# Reading a nanobody interface with an ArsR-family regulator

The starting design is a 112-residue nanobody, modelled against an ArsR-family transcription regulator from Lactobacillaceae. Every structure and binding change described here comes from computation, and none has been observed in an experiment.

Target sequence: MVSSEEALQEFRETIPIFEVLADERRQQIMIELSQHAQGMTVGELTERMHISQPAVSHQLKTLKERHFVAVEHQGTRNYYRVTFDAPLTQVEHLIHTLKADLELKPYLH

Starting nanobody: EVQLVESGGGLVQAGGSLRLSCVASGITLSGGLLAWYRQPPGNERDWVATIYRDSTSYADSVKGRFTVSRDNAKNTLYLQMNSLEPEDTATYYCWDQRNNIWGQGTLVTVSS

A model of the two together, with the target as the first chain:
Amino acid sequence: MVSSEEALQEFRETIPIFEVLADERRQQIMIELSQHAQGMTVGELTERMHISQPAVSHQLKTLKERHFVAVEHQGTRNYYRVTFDAPLTQVEHLIHTLKADLELKPYLH
Amino acid sequence: EVQLVESGGGLVQAGGSLRLSCVASGITLSGGLLAWYRQPPGNERDWVATIYRDSTSYADSVKGRFTVSRDNAKNTLYLQMNSLEPEDTATYYCWDQRNNIWGQGTLVTVSS
């Protein structure tokens, strides 16, 4: 059984993941990248967005540093693609914890 | 000072095995997300494996061959690498998400 204190602690540990995902620009970048399995360049992303290329590049740097995207070098170009691997592991664990905690509080109708 | 130190890299024949270690000093590794990344020659770092609490995950290219684990008593993260292939050649880094720190890396070379 997972205690409410343990569940709260895990919520707090997961806050940095949610802070990355709470930005509309980063959300749009993640969605655009998820639709292009081969990845996208900064220029290609900028064509899809309503912000400047320097702003797109800045958001990609944040996403890369937080391990939400990866970059592949092909010739002279950098292709970005989504990678949810580290953040997904943590979010999936949180969901598992929350489901276990909710099973201690049955519904009454 | 907080440090992560990787070890266990080296030269190994294809099909062989290695066990990498990442020892932390100045912090306790428990409670945080820990990961292994690798940097192939001429490329940027690529994700390999993650451990968070009792959950693990792996890149598709290493599933079934690599196992991530930790020993809280030794404050150490491990990567057991089996059935090594030449494409596994890279510098391997451990990463502690909570403190956003990396080790200096350990080189793994897999010869054919």

Residues are numbered sequentially along each chain, without an antibody numbering scheme.

The nanobody's CDR loops lie against the target's helices. In CDR2, Y52 and R53 reach target E10, E13 and H93, D54 hydrogen-bonds to H93, and T50 and S57 meet T89. L33 in CDR1 rests on target A86 and Q90, and Q97 in CDR3 hydrogen-bonds to that same Q90.

The framework also takes part. Its Y37 and W102 join W95 of CDR3 around target H67, and W47 lies against target D85. Binder E44 and D46 form salt bridges with target K64 and R81, respectively.

Each variant is built from the working design, meaning the best one so far, and is compared with it.

## CDR2 and the helix around target H93

Binder S57 hydrogen-bonds to target T89. What does S57N do?

Prediction: The variant is a better predicted binder and becomes the working design. N57 keeps the hydrogen bond to T89, packs against it, and also bonds to target E92. The longer amide side chain probably reaches polar partners that serine cannot.

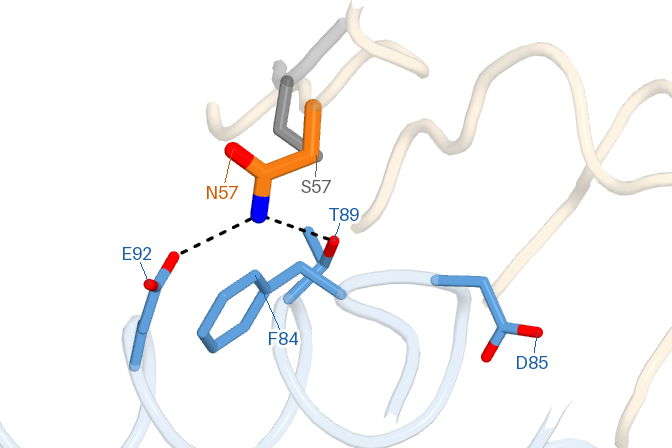
S57N is shown near target T89 and E92, with the old side chain in gray, the new one in orange and target residues in blue. Only one of the repeated predictions is pictured each time, with dashes for its possible hydrogen bonds; some don't hold up in repeat predictions, and the text doesn't count them.

Binder Y52 packs against target E10, Q90 and H93 and hydrogen-bonds to E13. R53 lies against E10 and H93 and forms salt bridges with E10 and E13, while S55 touches H93. How do Y52H, R53W and S55W fare together?

Prediction: They are predicted to stabilize the complex, and all three are carried forward. H52 retains Q90 and H93, W53 rests on H93, and W55 spreads over target E92, H93 and H96. Binder N43 gains contact with target E72, and D54 loses its hydrogen bond. Aromatic packing around H93 may outweigh the lost polar contacts, though no single substitution can be credited.

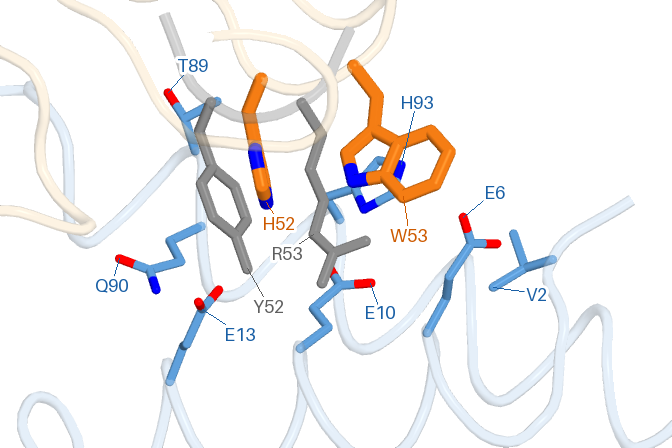
Y52H and R53W are shown with target E10, E13, Q90 and H93.

## The binder residues along target A86 to H96

Binder L33 sits against target A86 and Q90. What follows from L33F?

Prediction: This variant is far inferior by the score, so leucine stays. The model cannot place it on the target with confidence. The larger ring may be hard to accommodate in this design, but there are no reliable contacts to confirm that.

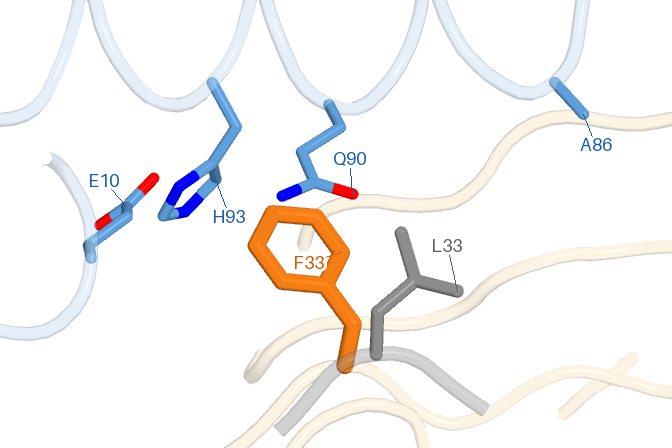
L33F is shown with target E10, A86, Q90 and H93.

In the working design, binder N57 now only grazes target T89, and Q97 hydrogen-bonds to target Q90. What happens with N57W and Q97Y?

Prediction: The pair is predicted to diminish binding greatly and is dropped. No dependable binding arrangement emerges. Both substitutions put bulky rings in place of amides, and either or both could be responsible.

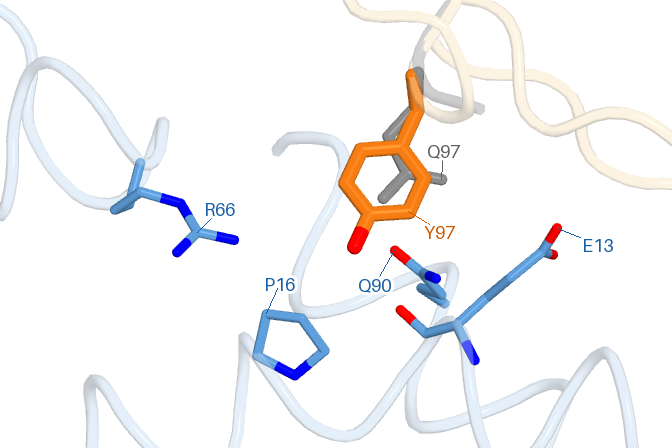
Q97Y is shown near target E13 and Q90, with the variant laid onto the earlier design's pose.

Binder H52 packs against target Q90 and H93, and N57 lightly touches T89. How does H52T with N57M compare?

Prediction: The variant is a much poorer predicted binder, with an uncertain position on the target, and is not kept. Threonine may be too short to replace the histidine ring, and methionine lacks asparagine's polar end. Their effects cannot be separated here.

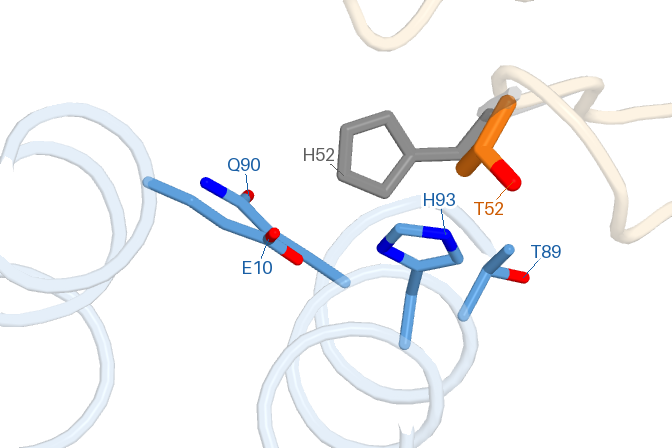
H52T is shown near target Q90 and H93, with the variant laid onto the earlier design's pose.

Binder W55 covers target E92, H93 and H96. What is the effect of W55R?

Prediction: Arginine is predicted to destabilize the complex severely, so tryptophan remains. The model finds no convincing way to dock the variant. Although arginine could in principle pair with E92, the result suggests that a broad ring suits this histidine-rich patch better than a flexible, charged chain.

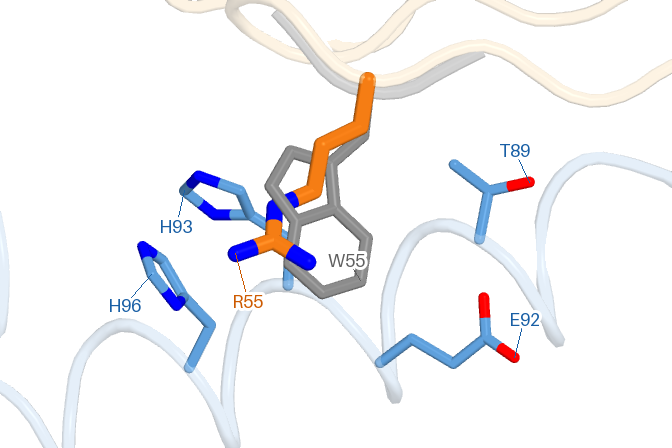
W55R is shown near target E92, H93 and H96, with the variant laid onto the earlier design's pose.

## CDR2 and CDR3 near target E13 and Q90

Binder T50 touches target T89, W53 rests on H93, and R98 packs against E13 and forms a salt bridge with it. What do T50M, W53Y and R98L do together?

Prediction: The variant is predicted to bind worse and is set aside. M50 reaches target A86 as well as T89. Y53 keeps H93, packs on E10 and hydrogen-bonds to E13, while L98 only brushes E13. The lost salt bridge may cost more than the new contacts provide, although this variant does not isolate it.

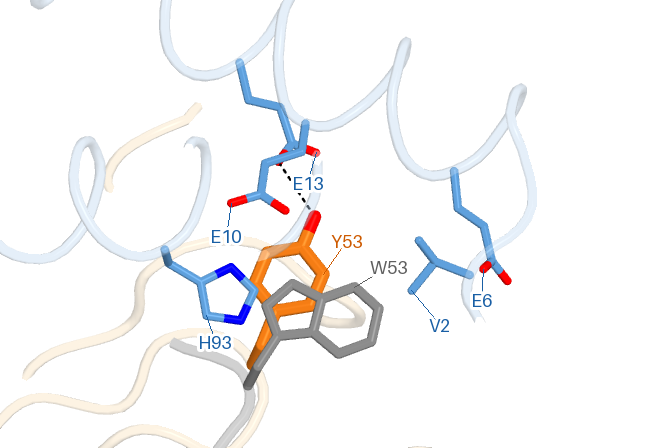
W53Y is shown with target E10, E13 and H93.

Binder Q97 hydrogen-bonds to target Q90. Where does Q97H leave the design?

Prediction: It is inferior by the score, and glutamine stays. H97 makes only marginal contact with Q90, though binder N57 regains a hydrogen bond to target E92. The rigid ring probably cannot position a bonding group as well as glutamine's flexible amide does.

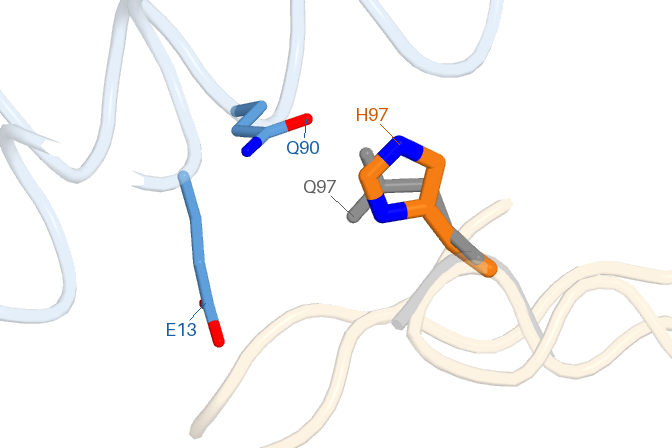
Q97H is shown with target E13 and Q90.

Binder R98 pairs with the negative charge of target E13. What comes of R98Y?

Prediction: The variant is predicted to bind much worse and is discarded. Its placement on the target is unreliable. Tyrosine is large and can hydrogen-bond, but it has no positive charge, which is plausibly what this position needs.

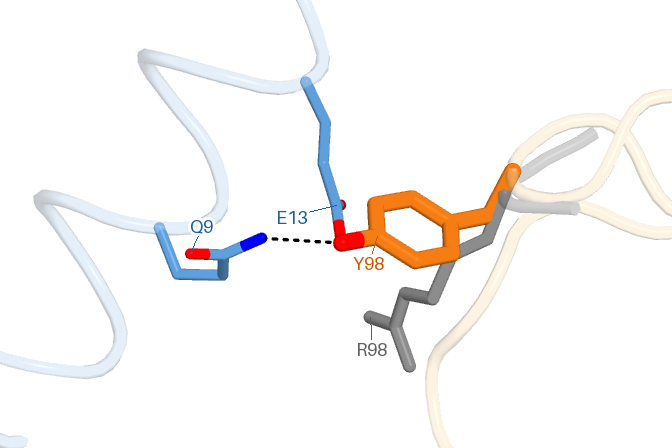
R98Y is shown with target Q9 and E13.

With the salt bridge from binder R98 to target E13 still in the working design, what does R98E do?

Prediction: The substitution is predicted to diminish binding, so arginine is retained. E98 has no lasting contact with the target, while binder N57 picks up a hydrogen bond to target E92. Like charges probably keep E98 and E13 apart. The contacts do not explain why charge reversal does less harm than tyrosine.

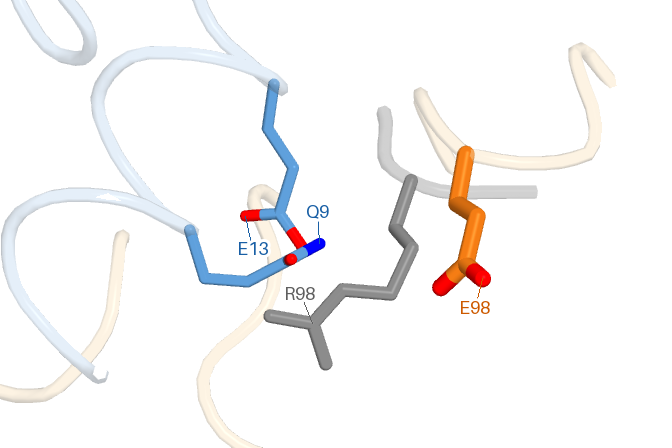
R98E is shown with target Q9 and E13.

## The edges of the interface

Neither G31 in the binder's CDR1 nor Y58 in its CDR2 touches the target consistently. How do G31N and Y58R fare?

Prediction: Together they are predicted to boost binding, and both enter the working design. N31 just reaches target E6, R58 makes no steady contact, and binder W53 now packs on E6. These changes explain little. A shift in loop shape or added positive charge near an acidic surface could contribute, but neither substitution is tested alone.

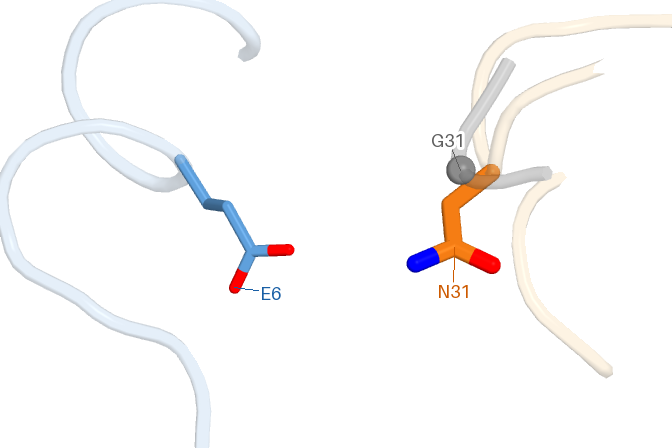
G31N is shown with target E6.

Binder R98 now lies against target Q9 while keeping its salt bridge to E13. What is the result of R98T?

Prediction: The variant is a far poorer predicted binder and is not adopted. The model gives it no trustworthy orientation. Threonine is short and neutral, so it probably supplies neither the reach nor the charge of arginine.

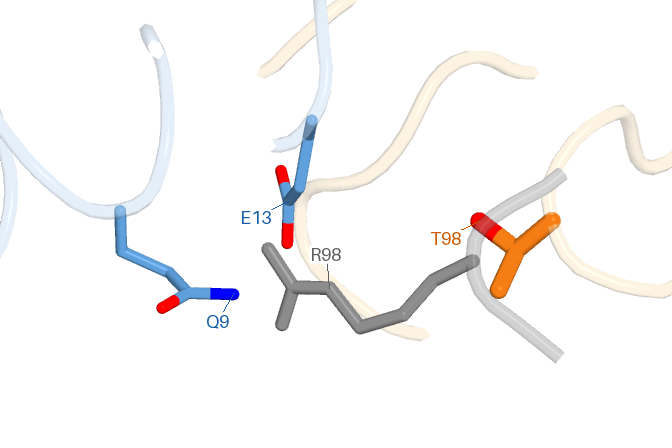
R98T is shown with target Q9 and E13.

Binder N57 hydrogen-bonds to target T89 in the working design. How does N57T compare?

Prediction: Threonine is far inferior by the score, and asparagine stays. T57 still hydrogen-bonds to T89, so the contacts do not account for the loss. Branching close to the backbone might disturb the local shape, but that is conjecture.

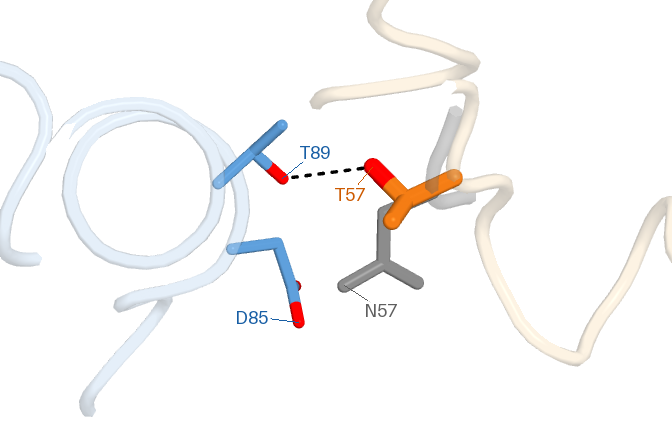
N57T is shown with target D85 and T89.

## The packing on target H67, H93 and Q90

Binder W55 lies across target E92, H93 and H96, and W95 packs against H67. R98 touches Q9 and pairs with E13. What happens with W55Q, W95R and R98G?

Prediction: The combination is predicted to destabilize the complex greatly and is dropped. No well-defined complex results. It removes aromatic surfaces and a charged partner at once, so the loss cannot be assigned to one position.

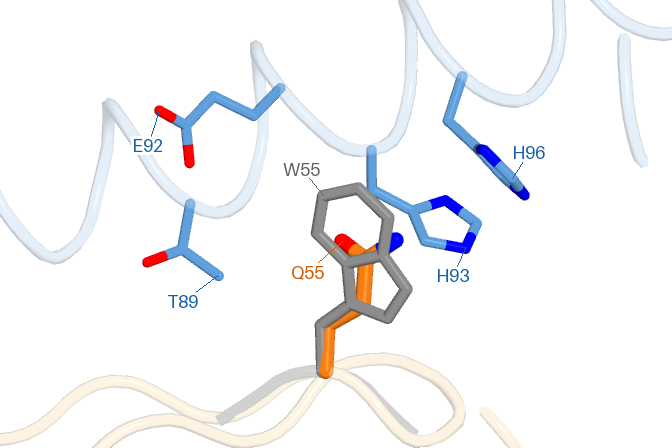
W55Q is shown near target E92, H93 and H96, with the variant laid onto the earlier design's pose.

Binder W95 packs against target H67. What does W95L do by itself?

Prediction: The variant is predicted to bind far worse, and tryptophan is kept. The model cannot settle on how it sits. Leucine is hydrophobic too, so the size and flat face of tryptophan probably matter, whether for meeting H67 or for supporting nearby binder residues.

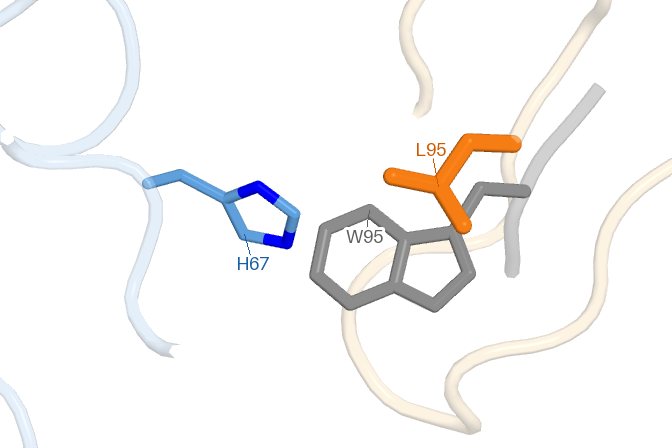
W95L is shown with target H67.

Binder L33 now packs against target Q90 alone. What does L33F do in the present working design?

Prediction: The variant is superior by the score, and F33 is carried forward. The ring packs on both A86 and Q90, and binder H52 gains a hydrogen bond to target E10. Phenylalanine seems to fill this space better here, although the same substitution fared very badly earlier. The two backgrounds differ only by G31N and Y58R, which may change how the ring fits. The reversal could also reflect uncertainty in the modelling.

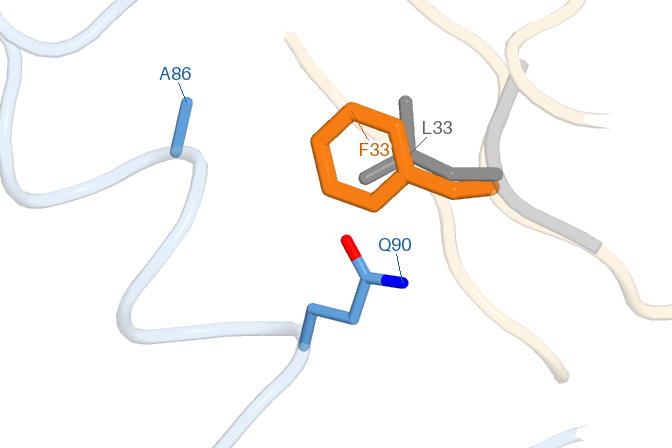
L33F is shown with target A86 and Q90.

## What this target wants from a binder

The best design overall carries G31N, L33F, Y52H, R53W, S55W, S57N and Y58R. It is predicted to bind far better than the starting nanobody, and its interface is modelled with confidence.

Final nanobody: EVQLVESGGGLVQAGGSLRLSCVASGITLSNGFLAWYRQPPGNERDWVATIHWDWTNRADSVKGRFTVSRDNAKNTLYLQMNSLEPEDTATYYCWDQRNNIWGQGTLVTVSS

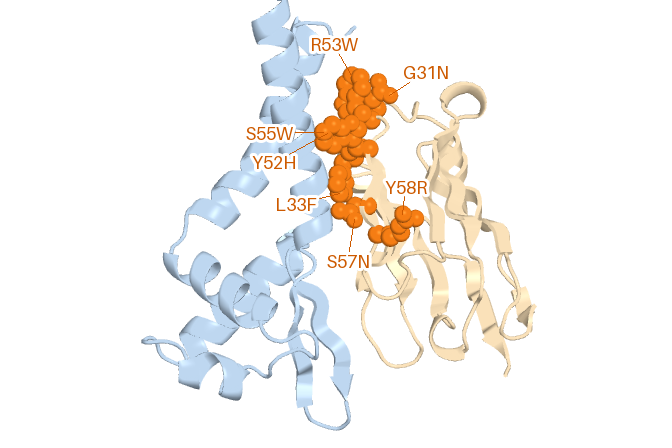
The whole final complex is shown with the target in pale blue, the binder in pale orange and the side chains that differ from the start as orange spheres.

The predictions favor aromatic side chains against the target's histidines. Binder H52, W53 and W55 gather around target H93, while W95 joins Y37 and W102 at target H67. The evidence is most direct for W55 and W95, where single replacements bring large predicted losses.

They also favor particular polar partners: arginine at binder position 98 for target E13, glutamine at 97 for Q90, and asparagine at 57 for T89. Phenylalanine at 33 suits target A86 and Q90, but only in the background containing N31 and R58.

The framework salt bridges from binder E44 and D46 to target K64 and R81 persist, though no variant tests them. Also untested is binder D60, whose negative charge sits close to that of target D85.

The predictions argue against a neutral or acidic residue at binder position 98, histidine at 97, threonine at 57, and giving up the tryptophan at 55 or 95.